Researcher: The target is the UPF0178 protein KQ78_00611, from Mycoplasmatota. Its site is a mostly helical surface that mixes hydrophobic, polar and charged side chains. The starting design is a 65-residue minibinder.

Target sequence: MRILVDADACPVKKIIVEIAKINDIKVVMFFDNAHVYEDGYSKVYIIDKGADSVDYFLINRALPNDIVVTGDYGLASMALAKKTFPISPRGLIYTEDNILGLLSQRAFSQKIRKHKNLKGPKKRVSNDDEKFRKSLNKIISNK

Starting design: LKEQIAETKSQIEDVLVYHYELGMMIPASGGRDMEAKREAEEAKQEWKRLLMKLLRLIAALDASQ

Co-folded model of the target and the binder:
């Protein structure tokens, strides 16, 4: 069991590493830009090959029972299909049914709104970190 | 392979929109629209099939580079 992290937009890297150290779980961080990142624990890949390169590189390395941390619904759906445990940085444990609903709503909204009302995720609220911590520990404890 | 990946992603988007539209119809009918329920389940299965195809194409692309 490893934790694979879609790392560029992940606000919970410190929490991931903390929990991984306690449980002796390897962490792999995937970046798609020229970041300098080091935490003394994680393995780091920097993939500088265009759009979706991190998603494809991460998913091709994913094995059954890996944990995948991502806010990207497309990557999360591929992670489910690879028999991994995808979780969002906000603490949502992705399931087939919830990701299908999220993807369907997004696809319909994009078709109707022509991108005028598309906004990025809201800023994190103060209890999102605790939700993520609880969800990640739940996945680890159940396996 | 890139063109096939793009086409498969487009097909996924189309089936997701269709699945959402069917979901709006089922509650409005009080669940009596058995055709919409059957079509929604078929759309879910097609989504899964296309997703597995996408994963195979992505793996093949990586192997070719």
């Amino acid at each position: 069991m490893r934790i694979l992290v879609d790392a560029d937009a992940c606000p919970v890297k410190k929490i991931i590493v903390e929990i991984a150290k306690i449980n002796d779980i390897k962490v792999v961080m995937f970046f798609d830009n020229a970041h300098v990142y080091e935490d003394g624990y994680s393995k780091v890949y920097i993939i500088d090959k265009g759009a979706d390169s991190v998603d494809y590189f991460l998913i091709n390395r994913a094995l059954p029972n890996d944990i995948v941390v991502t806010g990207d619904y497309g990557l999360a759906s591929m992670a489910l299909a690879k028999k991994t445990f995808p979780i969002s940085p906000r603490g949502l444990i992705y399931t087939e049914d919830n990701i299908l609903g999220l993807l369907s709503q997004r696809a319909f909204s994009q078709k109707i709104r022509k991108h005028k009302n598309l906004k990025g995720p809201k800023k994190r609220v103060s209890n999102d970190d605790e939700k993520f911590r609880k969800s990640l520990n739940k996945i680890i404890s159940n396996k | 392979l890139k063109e096939q990946i793009a086409e498969t992603k487009s097909q996924i988007e189309d089936v997701l929109v269709y699945h959402y539209e069917l979901g709006m119809m089922i509650p409005a009918s009080g669940g009596r629209d058995m055709e919409a329920k059957r079509e929604a389940e078929e759309a879910k299965q097609e989504w899964k099939r296309l997703l597995m195809k996408l994963l195979r194409l992505i793996a093949a692309l990586d192997a070719s580079q």

How do they meet?

Modeller: The binder's first helix lies along the target's Leu100 to Lys111 stretch and also reaches its Asp52 and Tyr56. The second runs from the target's Glu96 and Leu100, past Met78, to Tyr56 and Asn60. Every structure and change in binding here is computed, with nothing measured.

Researcher: Each step builds on the working design, the best so far. What does Lys9Ile + Leu51Lys do?

Modeller: It is predicted to be strongly deleterious. The binder's Lys9, on the first helix, has a salt bridge to target Asp52 and a hydrogen bond to target Tyr56, while Leu51, on the second, rests against the target's Ser77, Met78 and Ala81. The variant cannot be placed reliably. Losing polar bonds or burying a charge could each be responsible.

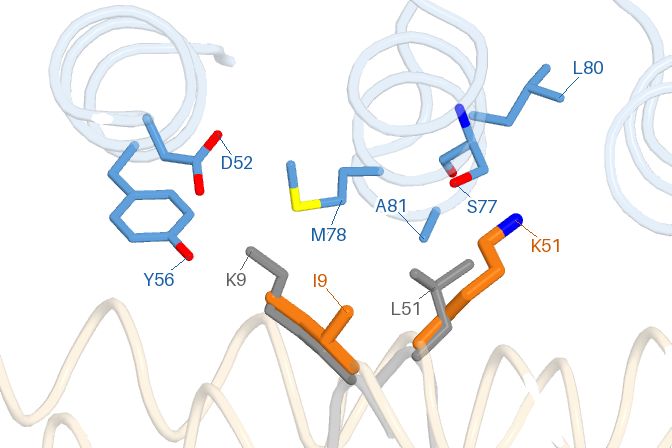
Lys9Ile + Leu51Lys is overlaid on the earlier pose near target Asp52, Tyr56 and Met78, with old side chains gray, new ones orange and target residues blue. Throughout, dashed lines are the polar contacts of just the one model drawn; some don't hold up in repeat predictions, and the text doesn't count them.

Researcher: And Lys9Glu + Trp47Phe?

Modeller: This pair is predicted to be beneficial and becomes the working design. Glu9 keeps the hydrogen bond to target Tyr56 but gives up the salt bridge. On the second helix, Phe47 still touches the target's Leu100 and Leu103 while releasing its Glu96 and Ile99, and binder Lys44 loses its salt bridges. The smaller ring may suit those leucines, but neither mutation can take the credit from this step alone.

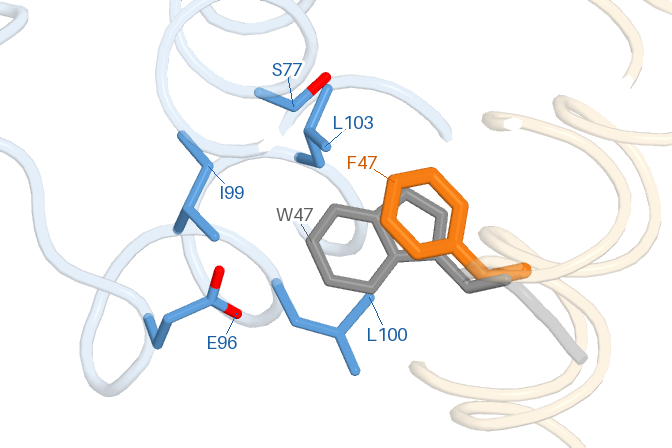
Trp47Phe is shown with target Glu96, Ile99, Leu100 and Leu103.

Researcher: What about Leu51Val + Leu61Phe?

Modeller: The prediction is strongly deleterious. Both sit on the second helix. Position 51 trades target Ser77 for Met78, and position 61 only grazes target Asp52 either way. Valine's poorer fit to a helix may matter, since the contacts explain little.

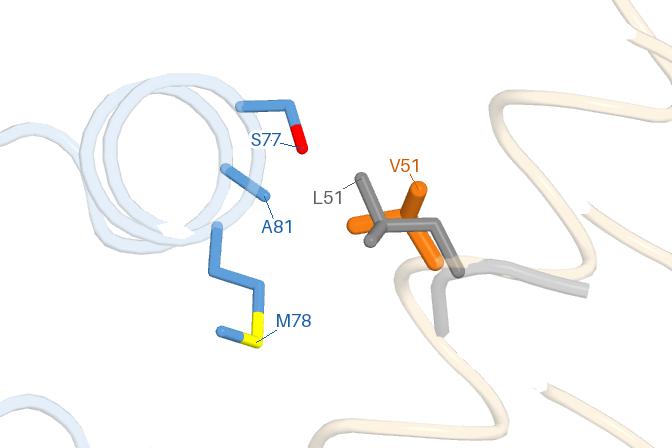
Leu51Val is shown with target Ser77, Met78 and Ala81.

Researcher: How does Glu9Trp + Asp62Thr fare?

Modeller: It is predicted to be highly deleterious. Trp9 still hydrogen-bonds to target Tyr56 and adds contact with target Met78. The binder's Asp62, late in the second helix, touches the target's Asn60 and forms a salt bridge with its Arg61, despite lying near its like-charged Asp52. Thr62 offers just a hydrogen bond to that Asn60. The cost could come from the lost bridge or from tryptophan's bulk.

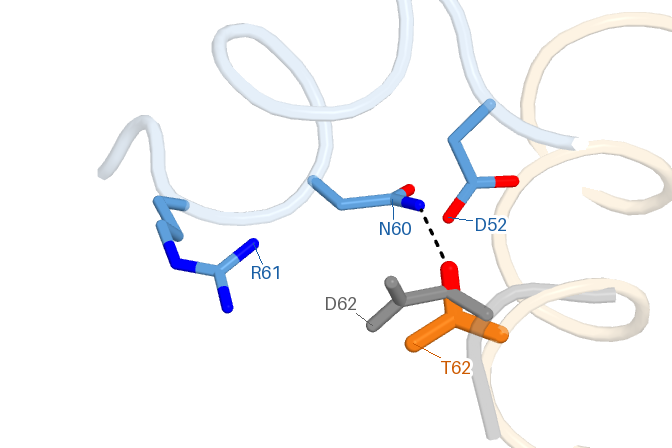
Asp62Thr is shown with target Asp52, Asn60 and Arg61.

Researcher: What comes of Leu54Glu + Gln65Leu?

Modeller: A strongly deleterious effect is predicted. Leu54, on the second helix, lies against target Tyr56, which glutamate hardly reaches. At the binder's tail, position 65 loses a faint contact with target Asp52. Replacing a hydrophobic partner of the tyrosine ring with a charge seems the likelier cause, though it is not isolated.

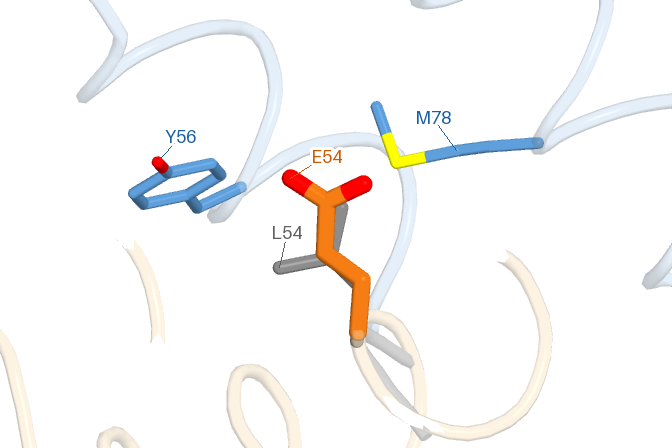
Leu54Glu is shown with target Tyr56 and Met78.

Researcher: And Glu9Leu + Asp62Tyr?

Modeller: That is predicted to be severely deleterious. Leu9 cannot hydrogen-bond to target Tyr56. Tyr62 spreads over the target's Asp52, Tyr56, Phe57 and Asn60 and makes new hydrogen bonds, but the bridge to target Arg61 disappears, as does the backbone hydrogen bond between binder Ile58 and target Asn60. The added contact apparently fails to repay these polar losses.

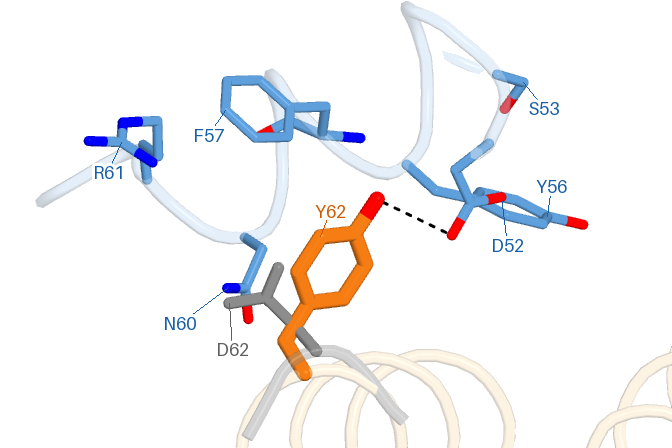
Asp62Tyr is shown with target Asp52, Tyr56, Phe57, Asn60 and Arg61.

Researcher: What does Ile58Trp + Leu61His do?

Modeller: It too is predicted to be strongly deleterious. Ile58, on the second helix, sits against target Tyr56 with its backbone bonded to target Asn60, whereas Leu61 is peripheral. No dependable binding arrangement emerges for the variant, so its contacts are unknown. Tryptophan may fit poorly in isoleucine's place.

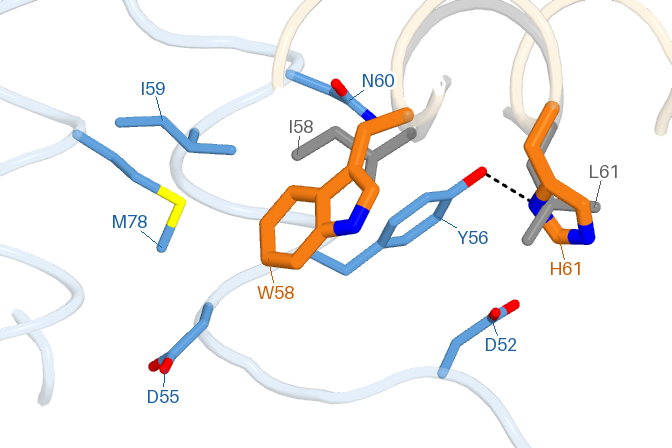
Ile58Trp + Leu61His is shown with target Asp52, Tyr56, Ile59 and Asn60.

Researcher: On the first helix, what about Leu16Thr + His19Trp?

Modeller: This step is predicted to be deleterious. Leu16 contacts the target's Leu103, Ser104 and Ala107, while the smaller threonine touches its Leu100 and Ser104. Trp19 keeps target Leu100 and adds target Gly101. Both positions lose their hydrogen bonds to target Ser104, and the binder's Glu21 and Met24 leave target Phe108, suggesting a less well seated helix.

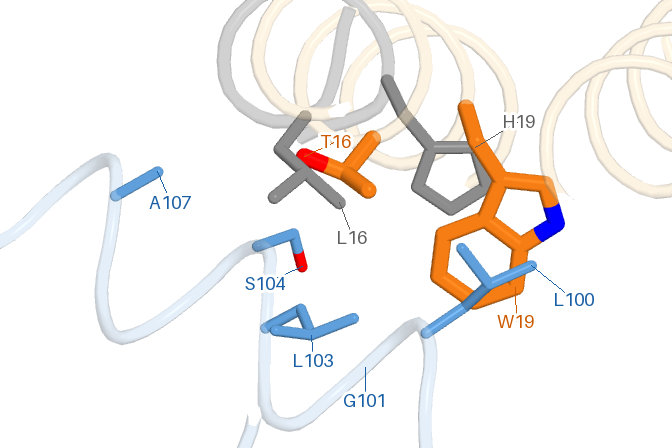
Leu16Thr + His19Trp is shown with target Leu100, Gly101, Leu103, Ser104 and Ala107.

Researcher: How about Ile58Asn + Gln65His?

Modeller: The pair is predicted to be highly deleterious. Asn58 retains the contact with target Tyr56 and the backbone bond to target Asn60, and position 65 loses only its brush with target Asp52. The contacts do not explain so large an effect, though a polar amide may be a poorer neighbour for the ring than isoleucine.

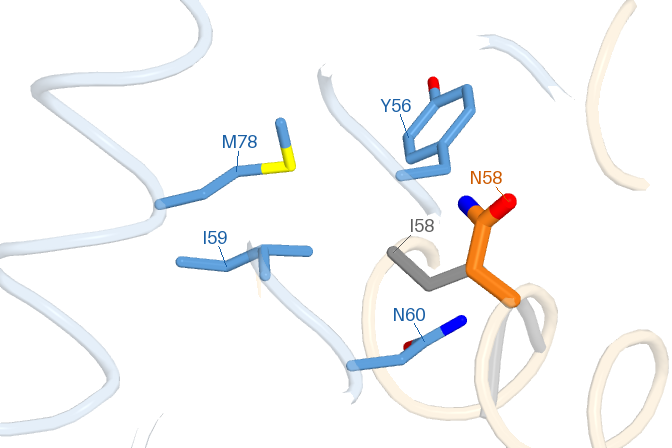
Ile58Asn is shown with target Tyr56, Ile59, Asn60 and Met78.

Researcher: What happens with Glu9Lys + Val17Leu?

Modeller: A deleterious change is predicted. Lys9 regains its salt bridge to target Asp52, and Leu17, on the first helix, meets the target's Ala107, Phe108 and Lys111 just as valine does. However, the binder's Glu21 and Met24 lose target Phe108, and its Leu54 loses target Tyr56. Either mutation might shift the binder enough to outweigh the restored bridge.

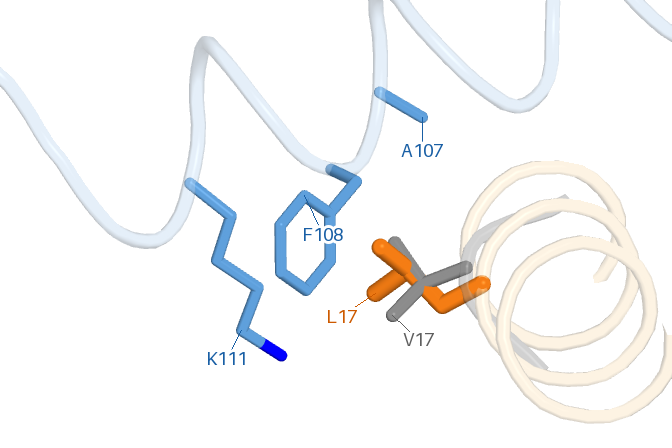
Val17Leu is shown with target Ala107, Phe108 and Lys111.

Researcher: And Glu21Met + Pro27Arg?

Modeller: This is predicted to be beneficial, and both mutations join Glu9 and Phe47 in the working design. Position 21 touches target Phe108 before and after, but methionine plausibly suits an aromatic ring better than a carboxylate does. Position 27 has no stable target contact in either form, although replacing proline may steady the first helix. Their contributions cannot be separated.

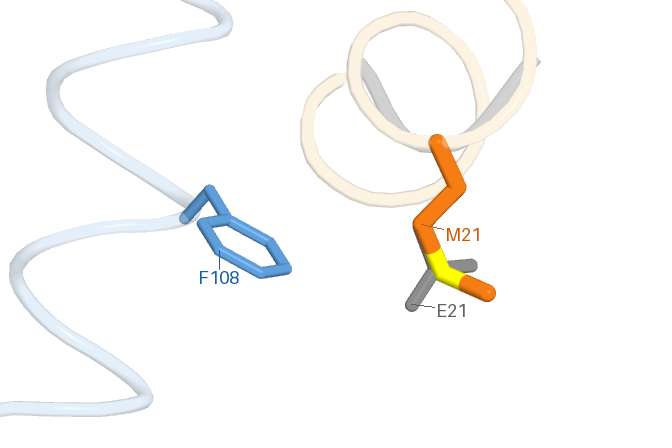
Glu21Met is shown with target Phe108.

Researcher: What does Tyr20Thr + Phe47Asn do?

Modeller: It is predicted to be severely deleterious. Tyr20, on the first helix, covers the target's Ser104, Gln105 and Phe108. Threonine keeps that Phe108 and hydrogen-bonds to the serine's backbone. Asn47 loses target Leu103 and scarcely reaches target Leu100, while the binder's Val17 and Met21 come away from target Phe108. Small polar groups probably cannot fill the space these rings occupy.

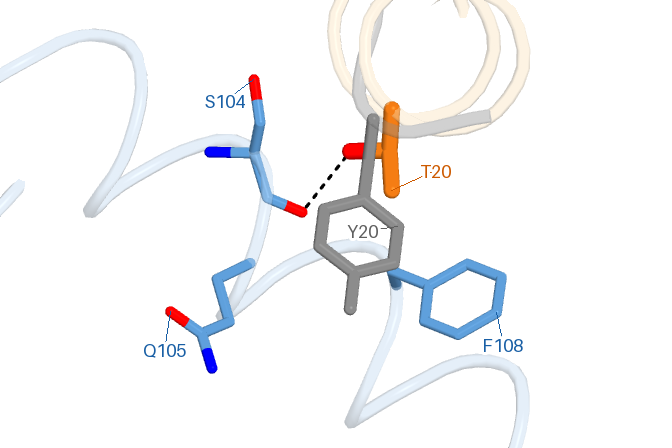
Tyr20Thr is shown with target Ser104, Gln105 and Phe108.

Researcher: How does Met34Glu + Glu39Lys compare?

Modeller: It is predicted to be neutral, so the working design stays. Neither second-helix position has a lasting target contact before or after, which may be why the charge changes are tolerated.

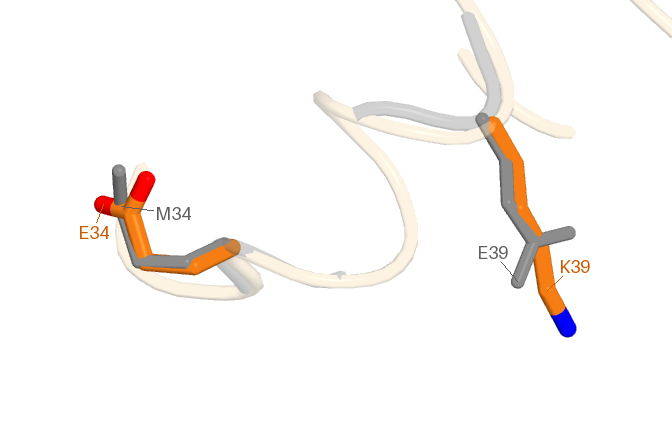
Met34Glu + Glu39Lys is shown with no target residue near enough to draw.

Researcher: And Tyr18Arg + Glu39Lys?

Modeller: The prediction is again neutral, and the pair is not kept. Position 18 lies between interface residues on the first helix, yet neither tyrosine nor arginine engages the target there, presumably because it faces elsewhere. Position 39 stays out of contact too.

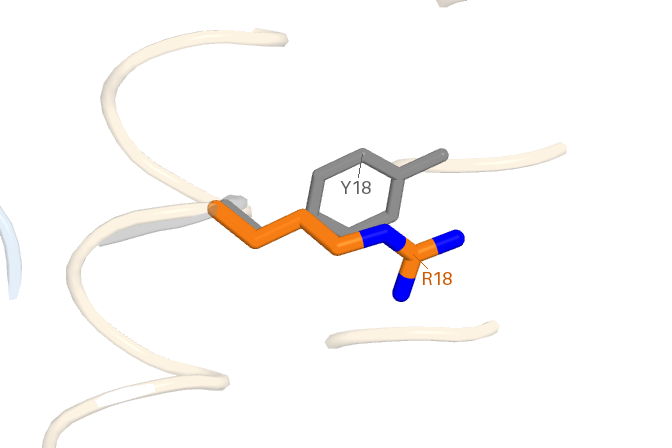
Tyr18Arg is shown with no target residue within drawing range.

Researcher: What about Glu13Ser + Tyr18Arg?

Modeller: This is also predicted to be neutral and is not carried forward. On the first helix, glutamate and serine at position 13 both merely skim target Ala107, and position 18 remains uninvolved, so little appears to be at stake.

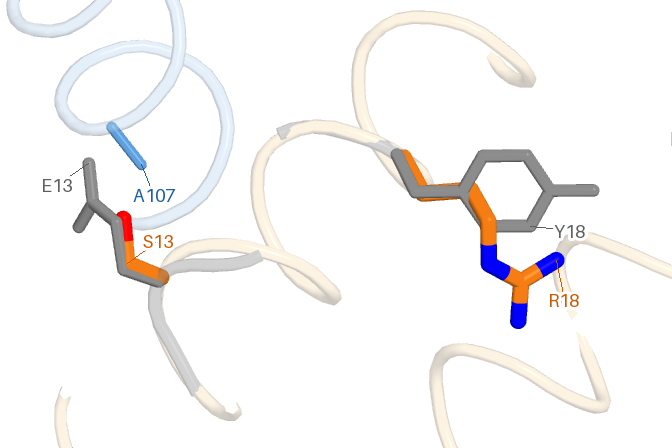
Glu13Ser + Tyr18Arg is shown with target Ala107.

Researcher: What comes of Glu9Leu + Asp62Thr?

Modeller: It is predicted to be strongly deleterious. The variant has no trustworthy placement, but leucine cannot make Glu9's hydrogen bond to target Tyr56, and threonine cannot make Asp62's salt bridge to target Arg61. Every step changing both positions fares badly, which suggests that at least one acid matters without showing which.

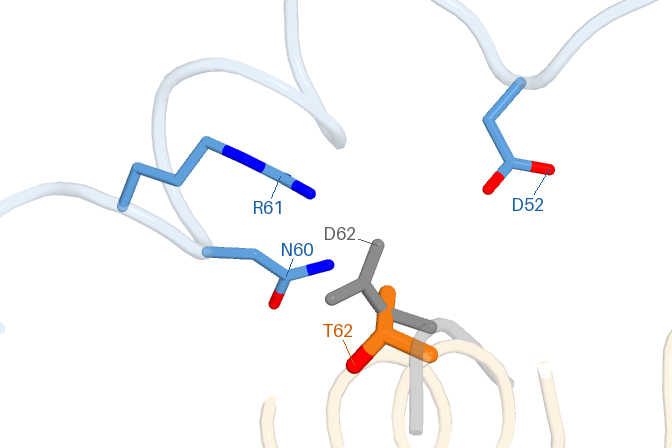
Asp62Thr is overlaid on the earlier pose with target Asp52, Asn60 and Arg61.

Researcher: Which design is best overall?

Modeller: The one carrying Lys9Glu + Glu21Met + Pro27Arg + Trp47Phe. Together these are predicted to be strongly beneficial relative to the start, and the interface is modelled with confidence.

Final design: LKEQIAETESQIEDVLVYHYMLGMMIRASGGRDMEAKREAEEAKQEFKRLLMKLLRLIAALDASQ

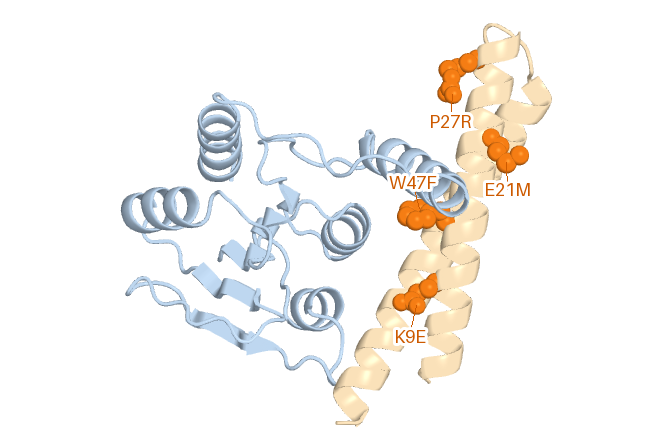
The final complex shows the target in pale blue and the binder in pale orange, with side chains that differ from the start as orange spheres.

Researcher: So what does this target want from a binder?

Modeller: The predictions favor hydrophobic cover of two regions. On the target's Leu100 to Lys111 stretch, that means aliphatic binder residues at Leu16 and Val17, rings at Tyr20 and Phe47, and Met21 and Met24 beside target Phe108. Around the target's Tyr56, Ile59, Ser77 and Met78, it means the binder's aliphatic Leu51, Leu54, Leu55 and Ile58. The favored polar links run from binder Glu9 to target Tyr56, binder His19 to target Ser104, and binder Asp62 to target Arg61.

They disfavor charged or polar replacements in those hydrophobic patches, and bulkier residues that add contact while disturbing existing interactions. Binder positions 13, 18, 34 and 39 tolerate the substitutions tried, without predicted gain. Because the mutations come in pairs, each single-position preference remains an inference.